Designing a small helical binder for a pentapeptide repeat protein

Our target is a pentapeptide repeat-containing protein from Rothia nasisuis, or possibly one domain of it.

Target sequence: AYLVGADLAGAGLQGAHLEGANLGGAHLEGAQLVGADLAGANLGGAHLERAYLAAANLEEADLEGAHLERAYLWDVHLEGANLMDARLDKASFFDEFEENPQNPEVRGRIIDQLKASAILPAEDELLKAEGFDQTLVDEIIQAHKEEQAGKEE

The site lies on its loops. It includes an acidic D7, a patch of small residues at A9 and G10, the arginines R50 and R70 beside the tyrosines Y52 and Y72, and an acidic stretch from D95 to E99 surrounding F97.

Our 93-residue minibinder meets this surface with its second and third helices.

Starting binder: SDAERERAEELIAQIREKIRRGELGEIEDNDPDGWVDQAEDLAKELIAVVKNAKSLSDAEKERYKKLIHELKNDVSRVWGNLLEAKAAEEAAQ

Predicted complex (target, then binder):
């Protein structure tokens, strides 16, 4: 679907089938995308502030420059996703009710989610995500490097 | 025990009122960002009250968890709708 620049702020898109959709620059602020299938979608520059993306499939999605500030991203599938220049101020990669980002199991899951991406956000953006500290960010970057090296071999 | 439940219910009522007013566009100073910040602050306090409560059973905490997720979804949805409405209003000038 061609939805470039579309105004979908607040839209109810839970479980929506949006595989390969072109949503470049779309306004998805506060959109309800829990469990949506966005595999291979173009979300470059999309406005996803406070969007609810828990459990969404973002495999191979292009999120370059996406605005993910305060978005809810726990259990997302990011294998092969492009997160270059994505903005992550206070984005949550954990369920704040059930989970503590200092818990090693939670940190391990966060690392596993992000290491699978094709391109990570910048280090300084990762540090802005909710509950991320320098140690976690260093581990994400190292795990990502190792993941990419394994693919090349 | 009863105080923890009473506080949680008070916060739920406040968040529901924020959502109701947001759905009607009745927000202070036509400021969706101020509105969402206030609603999210209430939700954070509600999470802290329920998460740390010693008098709530596991079943009660699970019910509050589901409600909290619903309320946060509604806050985000309404905030997005308020942004859309404000942009449409400005475009109509």
């Amino acid at each position: 679907a061609y939805l470039v620049g579309a105004d979908l702020a607040g839209a109810g898109l839970q479980g929506a089938h949006l595989e390969g959709a072109n949503l470049g620059g779309a306004h998805l602020e506060g959109a309800q995308l829990v469990g949506a299938d966005l595999a291979g979608a173009n979300l470059g520059g999309a406005h996803l502030e406070r969007a609810y993306l828990a459990a969404a499939n973002l495999e191979e999605a292009d999120l370059e420059g996406a605005h993910l500030e305060r978005a809810y991203l726990w259990d997302v599938h990011l294998e092969g996703a492009n997160l270059m220049d994505a903005r992550l101020d206070k984005a949550s990669f954990f369920d704040e009710f059930e989970e503590n980002p200092q818990n090693p199991e939670v940190r391990g899951r966060i690392i596993d989610q992000l290491k699978a991406s094709a391109i990570l956000p910048a280090e300084d953006e990762l540090l802005k995500a909710e509950g991320f500290d320098q140690t976690l960010v260093d581990e994400i970057i190292q795990a990502h490097k190792e993941e990419q090296a394994g693919k090349e071999e | 025990s009863d105080a923890e439940r009473e506080r949680a219910e008070e916060l739920i009522a406040q968040i529901r009122e924020k959502i109701r007013r947001g759905e009607l566009g009745e927000i202070e100073d036509n400021d969706p960002d101020g509105w969402v910040d206030q609603a999210e602050d209430l939700a954070k306090e509600l999470i802290a009250v329920v998460k740390n409560a010693k008098s709530l059973s596991d079943a009660e905490k699970e019910r509050y968890k589901k409600l909290i997720h619903e309320l946060k979804n509604d806050v985000s949805r309404v905030w997005g709708n308020l942004l859309e409405a404000k942009a449409a209003e400005e475009a109509a000038q």

Plausible as they may seem, all the structures and binding effects here are computed, not measured. Swaps are always in the binder, and each trial is compared with the baseline, the best design so far.

Trial 1. We begin with E40I. The binder's E40, on helix 2, lies against the target's R50 and forms salt bridges with R50 and R70. The predicted verdict is an impaired binder. No reliable pose emerges, but isoleucine cannot pair with arginine, so the lost charge is a likely cause.

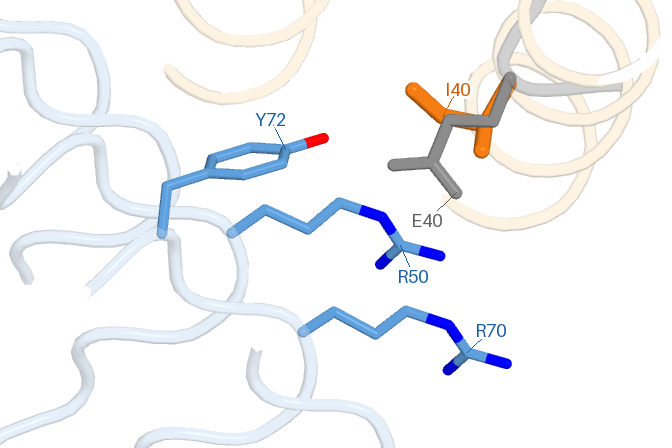
E40I near the target's R50, R70 and Y72, with the old side chain gray, the new one orange and target residues blue. Throughout, dashed lines are the polar contacts of just the one model drawn; the text goes by what most predictions agree on, which may be fewer bonds.

Trial 2. E40I/K72H repeats that swap and also replaces helix 3's K72, which rests on the target's Y72 and pairs with its E96. With these changes, predicted affinity falls. Again the pose is uncertain. Histidine is shorter than lysine and mostly neutral, but E40I already does harm alone, so we cannot judge K72H separately.

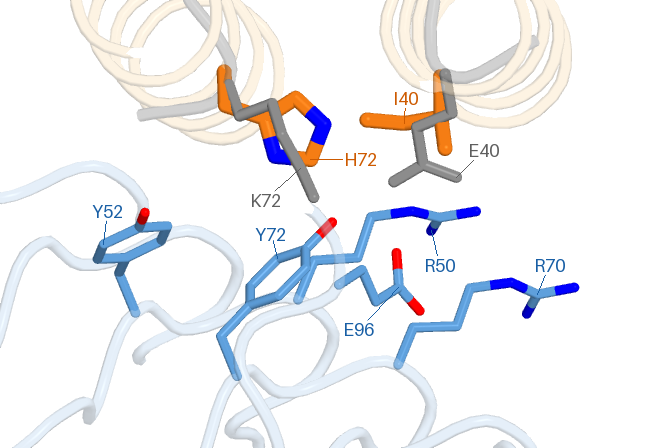
E40I/K72H with the target's R50, R70, Y72 and E96.

Trial 3. In G80N/E84D, the binder's G80 only grazes the target's A9, G10 and E29, while E84 touches D7, acid against acid. Of the baseline and this variant, the better predicted binder is the baseline. With no trustworthy pose, we can only suppose that asparagine crowds a close approach, or that aspartate preserves the repulsion.

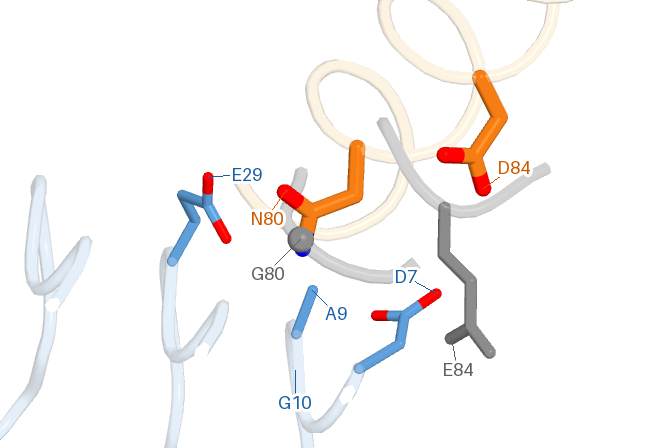
G80N/E84D with the target's D7, A9, G10 and E29.

Trial 4. E40W/W79A/L83H replaces the arginine-pairing glutamate along with W79, which lies across the target's E29, E49 and R50, and L83, which touches E29. On this prediction, binding would be far weaker. The binder cannot be placed with confidence. Losing both a charge and a broad aromatic surface is probably costly, though we cannot divide the blame.

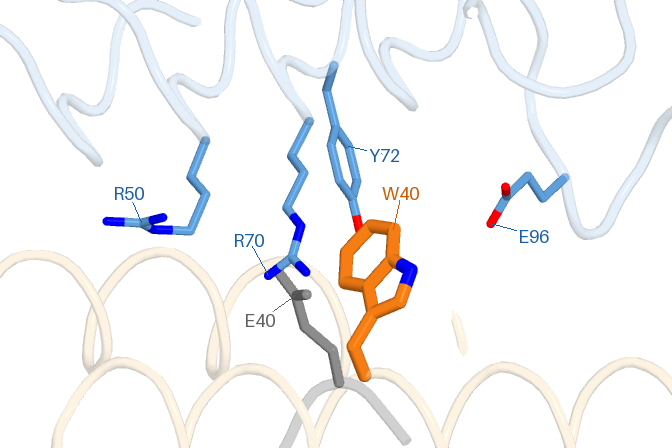
E40W with the target's R50, R70, Y72 and E96.

Trial 5. The change is E40D, shortening the side chain that reaches the target's R50 and R70. The modelled hold on the target is looser, and there is no dependable pose. Aspartate keeps the charge with one carbon fewer, which suggests that reach matters here too.

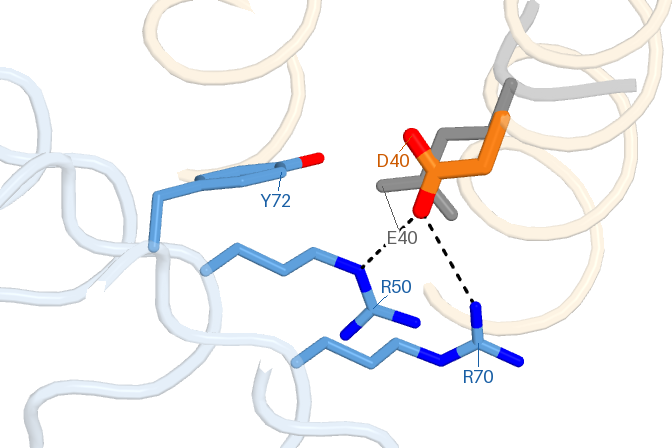
E40D with the target's R50, R70 and Y72.

Trial 6. Now consider N73Q/N81Q, on helix 3. N73 touches the target's Q32 and Y52, with a backbone hydrogen bond to Q32, while N81 brushes A9 and G10. If we introduce these swaps, we see tighter predicted binding. Q73 keeps the hydrogen bond and the Y52 contact but no longer packs against Q32, and Q81 remains peripheral. The binder's S76 now meets Y52 as well, perhaps reflecting a snugger fit, though neither swap is tested alone. We carry both into the baseline.

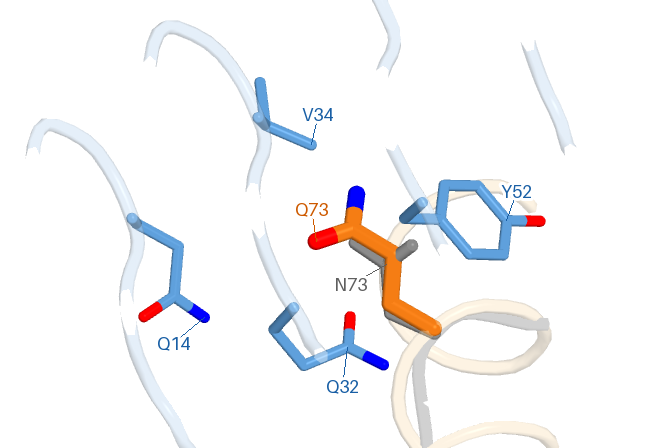
N73Q with the target's Q14, Q32, V34 and Y52.

Trial 7. K65H/Q73Y alters K65, which lies along the target's F97 and E98 and forms a salt bridge with E98, and Q73, beside Q32 and Y52. The computed verdict is a poorer binder. H65 keeps the packing but trades the salt bridge for hydrogen bonds to D95 and E98. Y73 scarcely reaches its target neighbours, and the binder's R77 loses a contact with G10. Lost charge pairing or a poorly seated ring could be responsible.

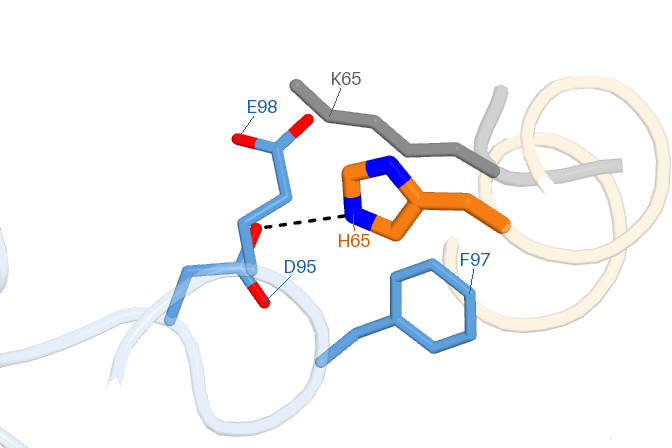
K65H with the target's D95, F97 and E98.

Trial 8. E62R/E84M replaces two binder glutamates that sit near target acids, E98 and D7 respectively. Through these swaps, predicted affinity holds about steady. R62 finds no lasting partner, M84 rests against D7, and the binder's R77 again leaves G10. Removing like charges is apparently not enough here, although gains and losses may cancel. The baseline stays.

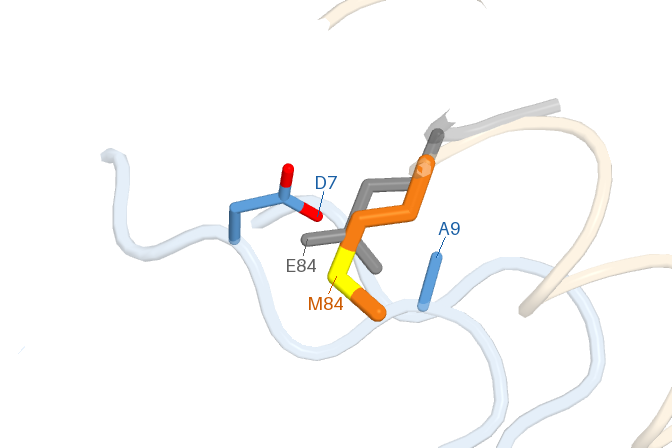
E84M with the target's D7 and A9.

Trial 9. In I47V/S55T, helix 2's I47 lies against the target's E96 and F97, while S55, in a loop, has no regular target contact. Between baseline and variant, the prediction favors neither. V47 keeps both contacts and T55 stays clear, although the binder's K51 stops packing on F97, and K65 on E98. A smaller branched side chain seems tolerable at 47, but we keep the baseline.

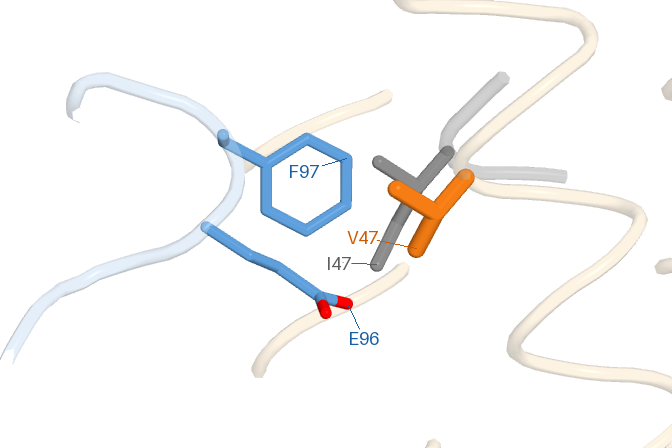
I47V with the target's E96 and F97.

Trial 10. K72Y/Q73L/S76G changes the middle of helix 3. K72 pairs with the target's E96, Q73 meets Q32 and Y52, and S76 touches Y52 and hydrogen-bonds to the backbone of R50. On this prediction, binding would be much weaker. The new tyrosine still touches the target's Y72 but forfeits the salt bridge, and glycine loses the serine's bond. L73 keeps its partners, while the binder's H69 loses D95 and R77 loses G10 and Q32. New polar contacts from helix 2 apparently cannot compensate.

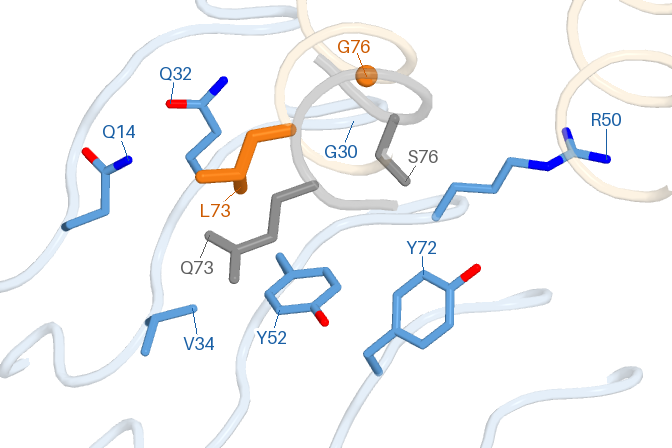
Q73L/S76G with the target's Q32, R50, Y52 and Y72.

Trial 11. The change is K65S/Q73Y/R77Y, at the lysine paired with the target's E98, the glutamine beside Y52, and the arginine lying on G10 and Q32. The expected hold is far looser. S65 offers E98 a hydrogen bond in place of a salt bridge, Y77 keeps only G10, and the binder's S76 loses its bond to R50. Y73 now hydrogen-bonds to Q14 and Q32, so even a well-connected tyrosine seems unable to offset those losses.

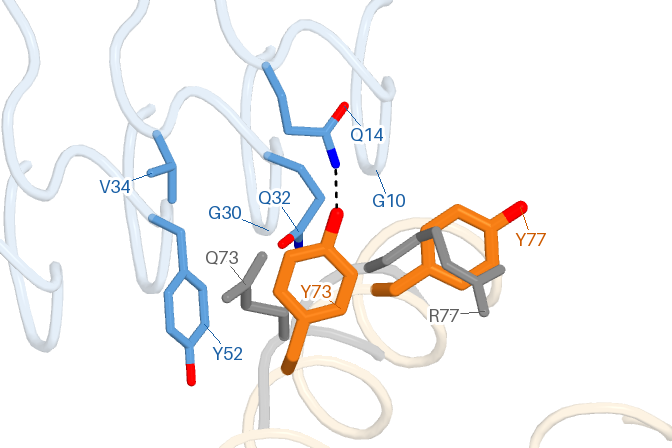
Q73Y/R77Y with the target's G10, Q14, Q32 and Y52.

Trial 12. E40S/K72R/R77W replaces the binder's salt-bridge partners for R50 and E96, plus the arginine over G10 and Q32. If we introduce all three, predicted binding is far looser. No convincing pose remains. R72 keeps its charge, but serine at 40 does not, which fits the earlier losses there without clearing the other swaps.

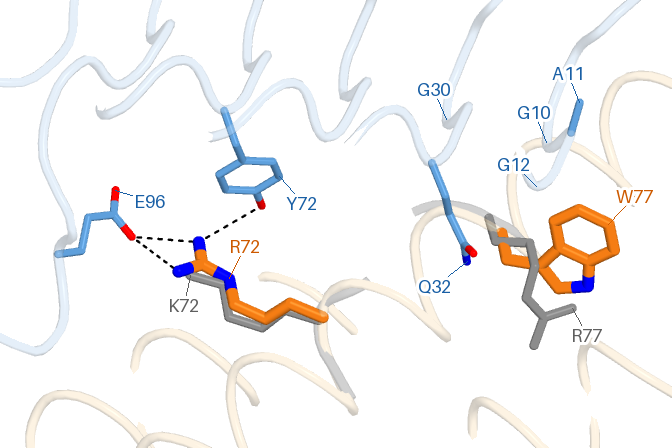
K72R/R77W with the target's G10, Q32, Y72 and E96.

Trial 13. I47L/V50I/G80E alters I47 and V50, both against the target's F97, and G80, at the edge of the A9 and G10 patch. The predicted verdict is a severely impaired binder. The pose shifts: L47 keeps its contacts, I50 loses F97, and E80 only skims G10. The binder's E40 leaves R50, while its D33 and D37 pair with R50 and R70 respectively. Added bulk at 50 or 80 may be displacing the helices.

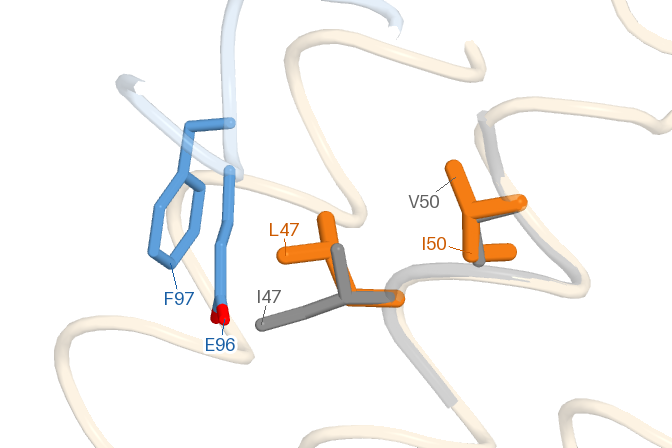
I47L/V50I with the target's E96 and F97, the old binder laid onto the new pose.

Trial 14. I47E/Q73E/R77K changes the binder's contacts with E96 and F97, with Q32 and Y52, and with G10 and Q32, in that order. With these swaps, computed affinity falls. E73 and K77 keep their partners, but E47 retains only F97, and the binder's K51 loses both F97 and its bond to the E96 backbone. An acid is probably unwelcome beside this acidic target loop.

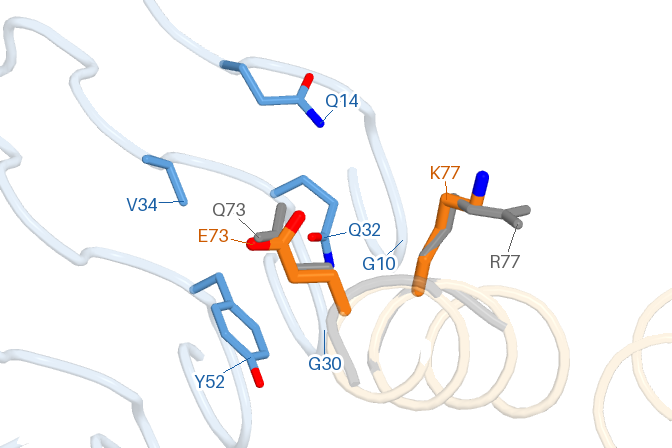
Q73E/R77K with the target's G10, Q32 and Y52.

Trial 15. In H69Y/Q73L, the binder's H69 hydrogen-bonds to the target's D95, and Q73 meets Q32 and Y52. Of the two designs, the baseline is predicted to bind better. Y69 gives up D95 and leans on Y52, L73 keeps the backbone bond and adds packing on Q32, and the binder's R77 loses G10. Extra packing may be a poor exchange for the bond to D95.

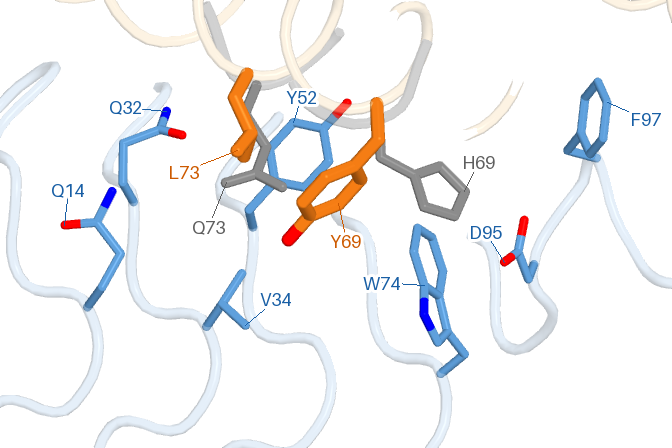
H69Y/Q73L with the target's Q32, Y52 and D95.

Trial 16. R5Q/D37E/Q81L changes R5, on helix 1 and clear of the target, D37, which forms a salt bridge with the target's R50, and Q81, which brushes A9 and G10. On this prediction, binding would be stronger. Q5 makes no lasting contact and E37 gives up the salt bridge, but L81 settles onto G10. Leucine covering the backbone that glycine leaves exposed is a plausible, though unisolated, explanation. All three swaps join the baseline.

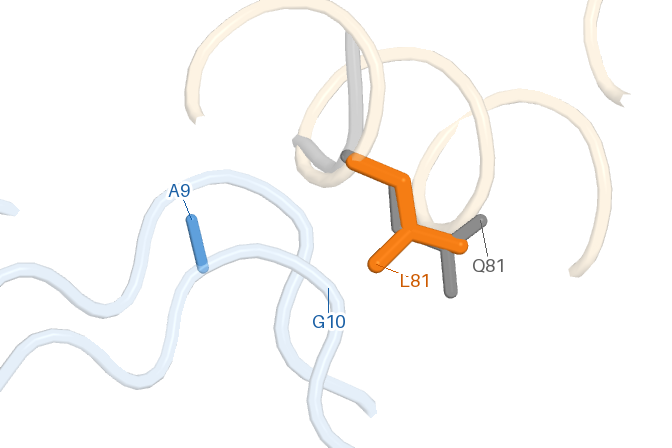
Q81L with the target's A9 and G10.

Trial 17. The change is E84K, where the binder's glutamate sits near the target's like-charged D7. The predicted hold is tighter. K84 lies against D7 and hydrogen-bonds to its backbone. Since methionine brought no net gain in trial 8, the positive charge and new bond probably matter beyond simply removing an acid. We keep this swap.

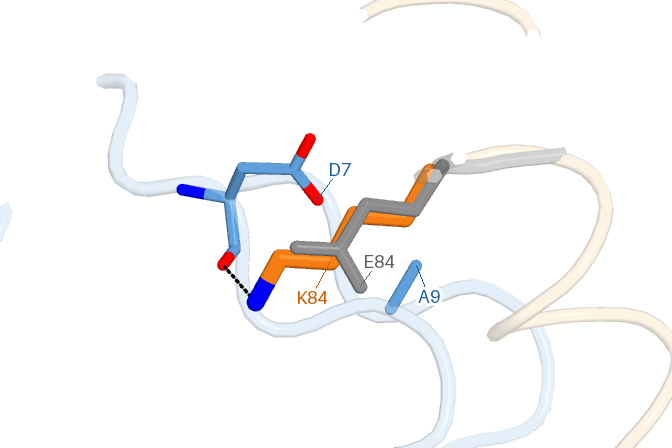
E84K with the target's D7 and A9.

The best design overall carries R5Q/D37E/N73Q/N81L/E84K. It is predicted to bind far better than the starting binder, with a confidently modelled interface.

Final binder: SDAEQERAEELIAQIREKIRRGELGEIEDNDPDGWVEQAEDLAKELIAVVKNAKSLSDAEKERYKKLIHELKQDVSRVWGLLLKAKAAEEAAQ

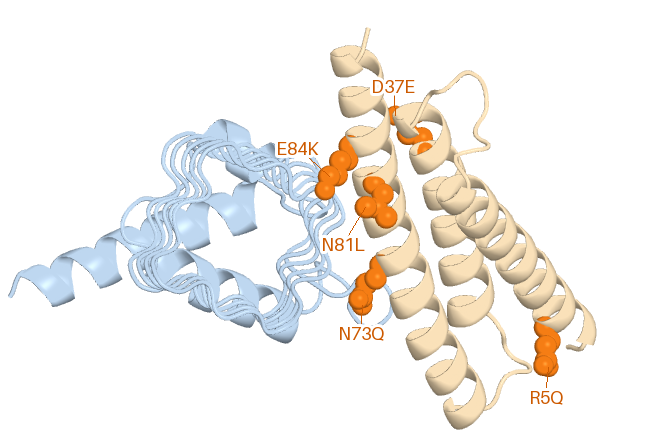
The final complex, with the target pale blue, the binder pale orange and side chains that differ from the start as orange spheres.

So what does this target want? The predictions favor glutamate at binder position 40, facing the target's R50, where even aspartate falls short. They also favor lysine at 84, facing D7. These are the clearest lessons, because single swaps support them.

The rest comes from combined swaps and modelled contacts. Around the target's F97, the predictions favor compact hydrophobic residues: isoleucine or valine at 47, valine at 50, and the untested I68. The surrounding acids suit lysines at 51, 65 and 72 and histidine at 69. Along helix 3, the favored pattern is glutamine at 73 and serine at 76 against the target's Y52, arginine at 77 and leucine at 81 over G10, and W79 and L83 by E29.

The predictions argue against an acid at 47 or 84, any added bulk at 80, and trading helix 3's salt bridges and hydrogen bonds for aromatic rings.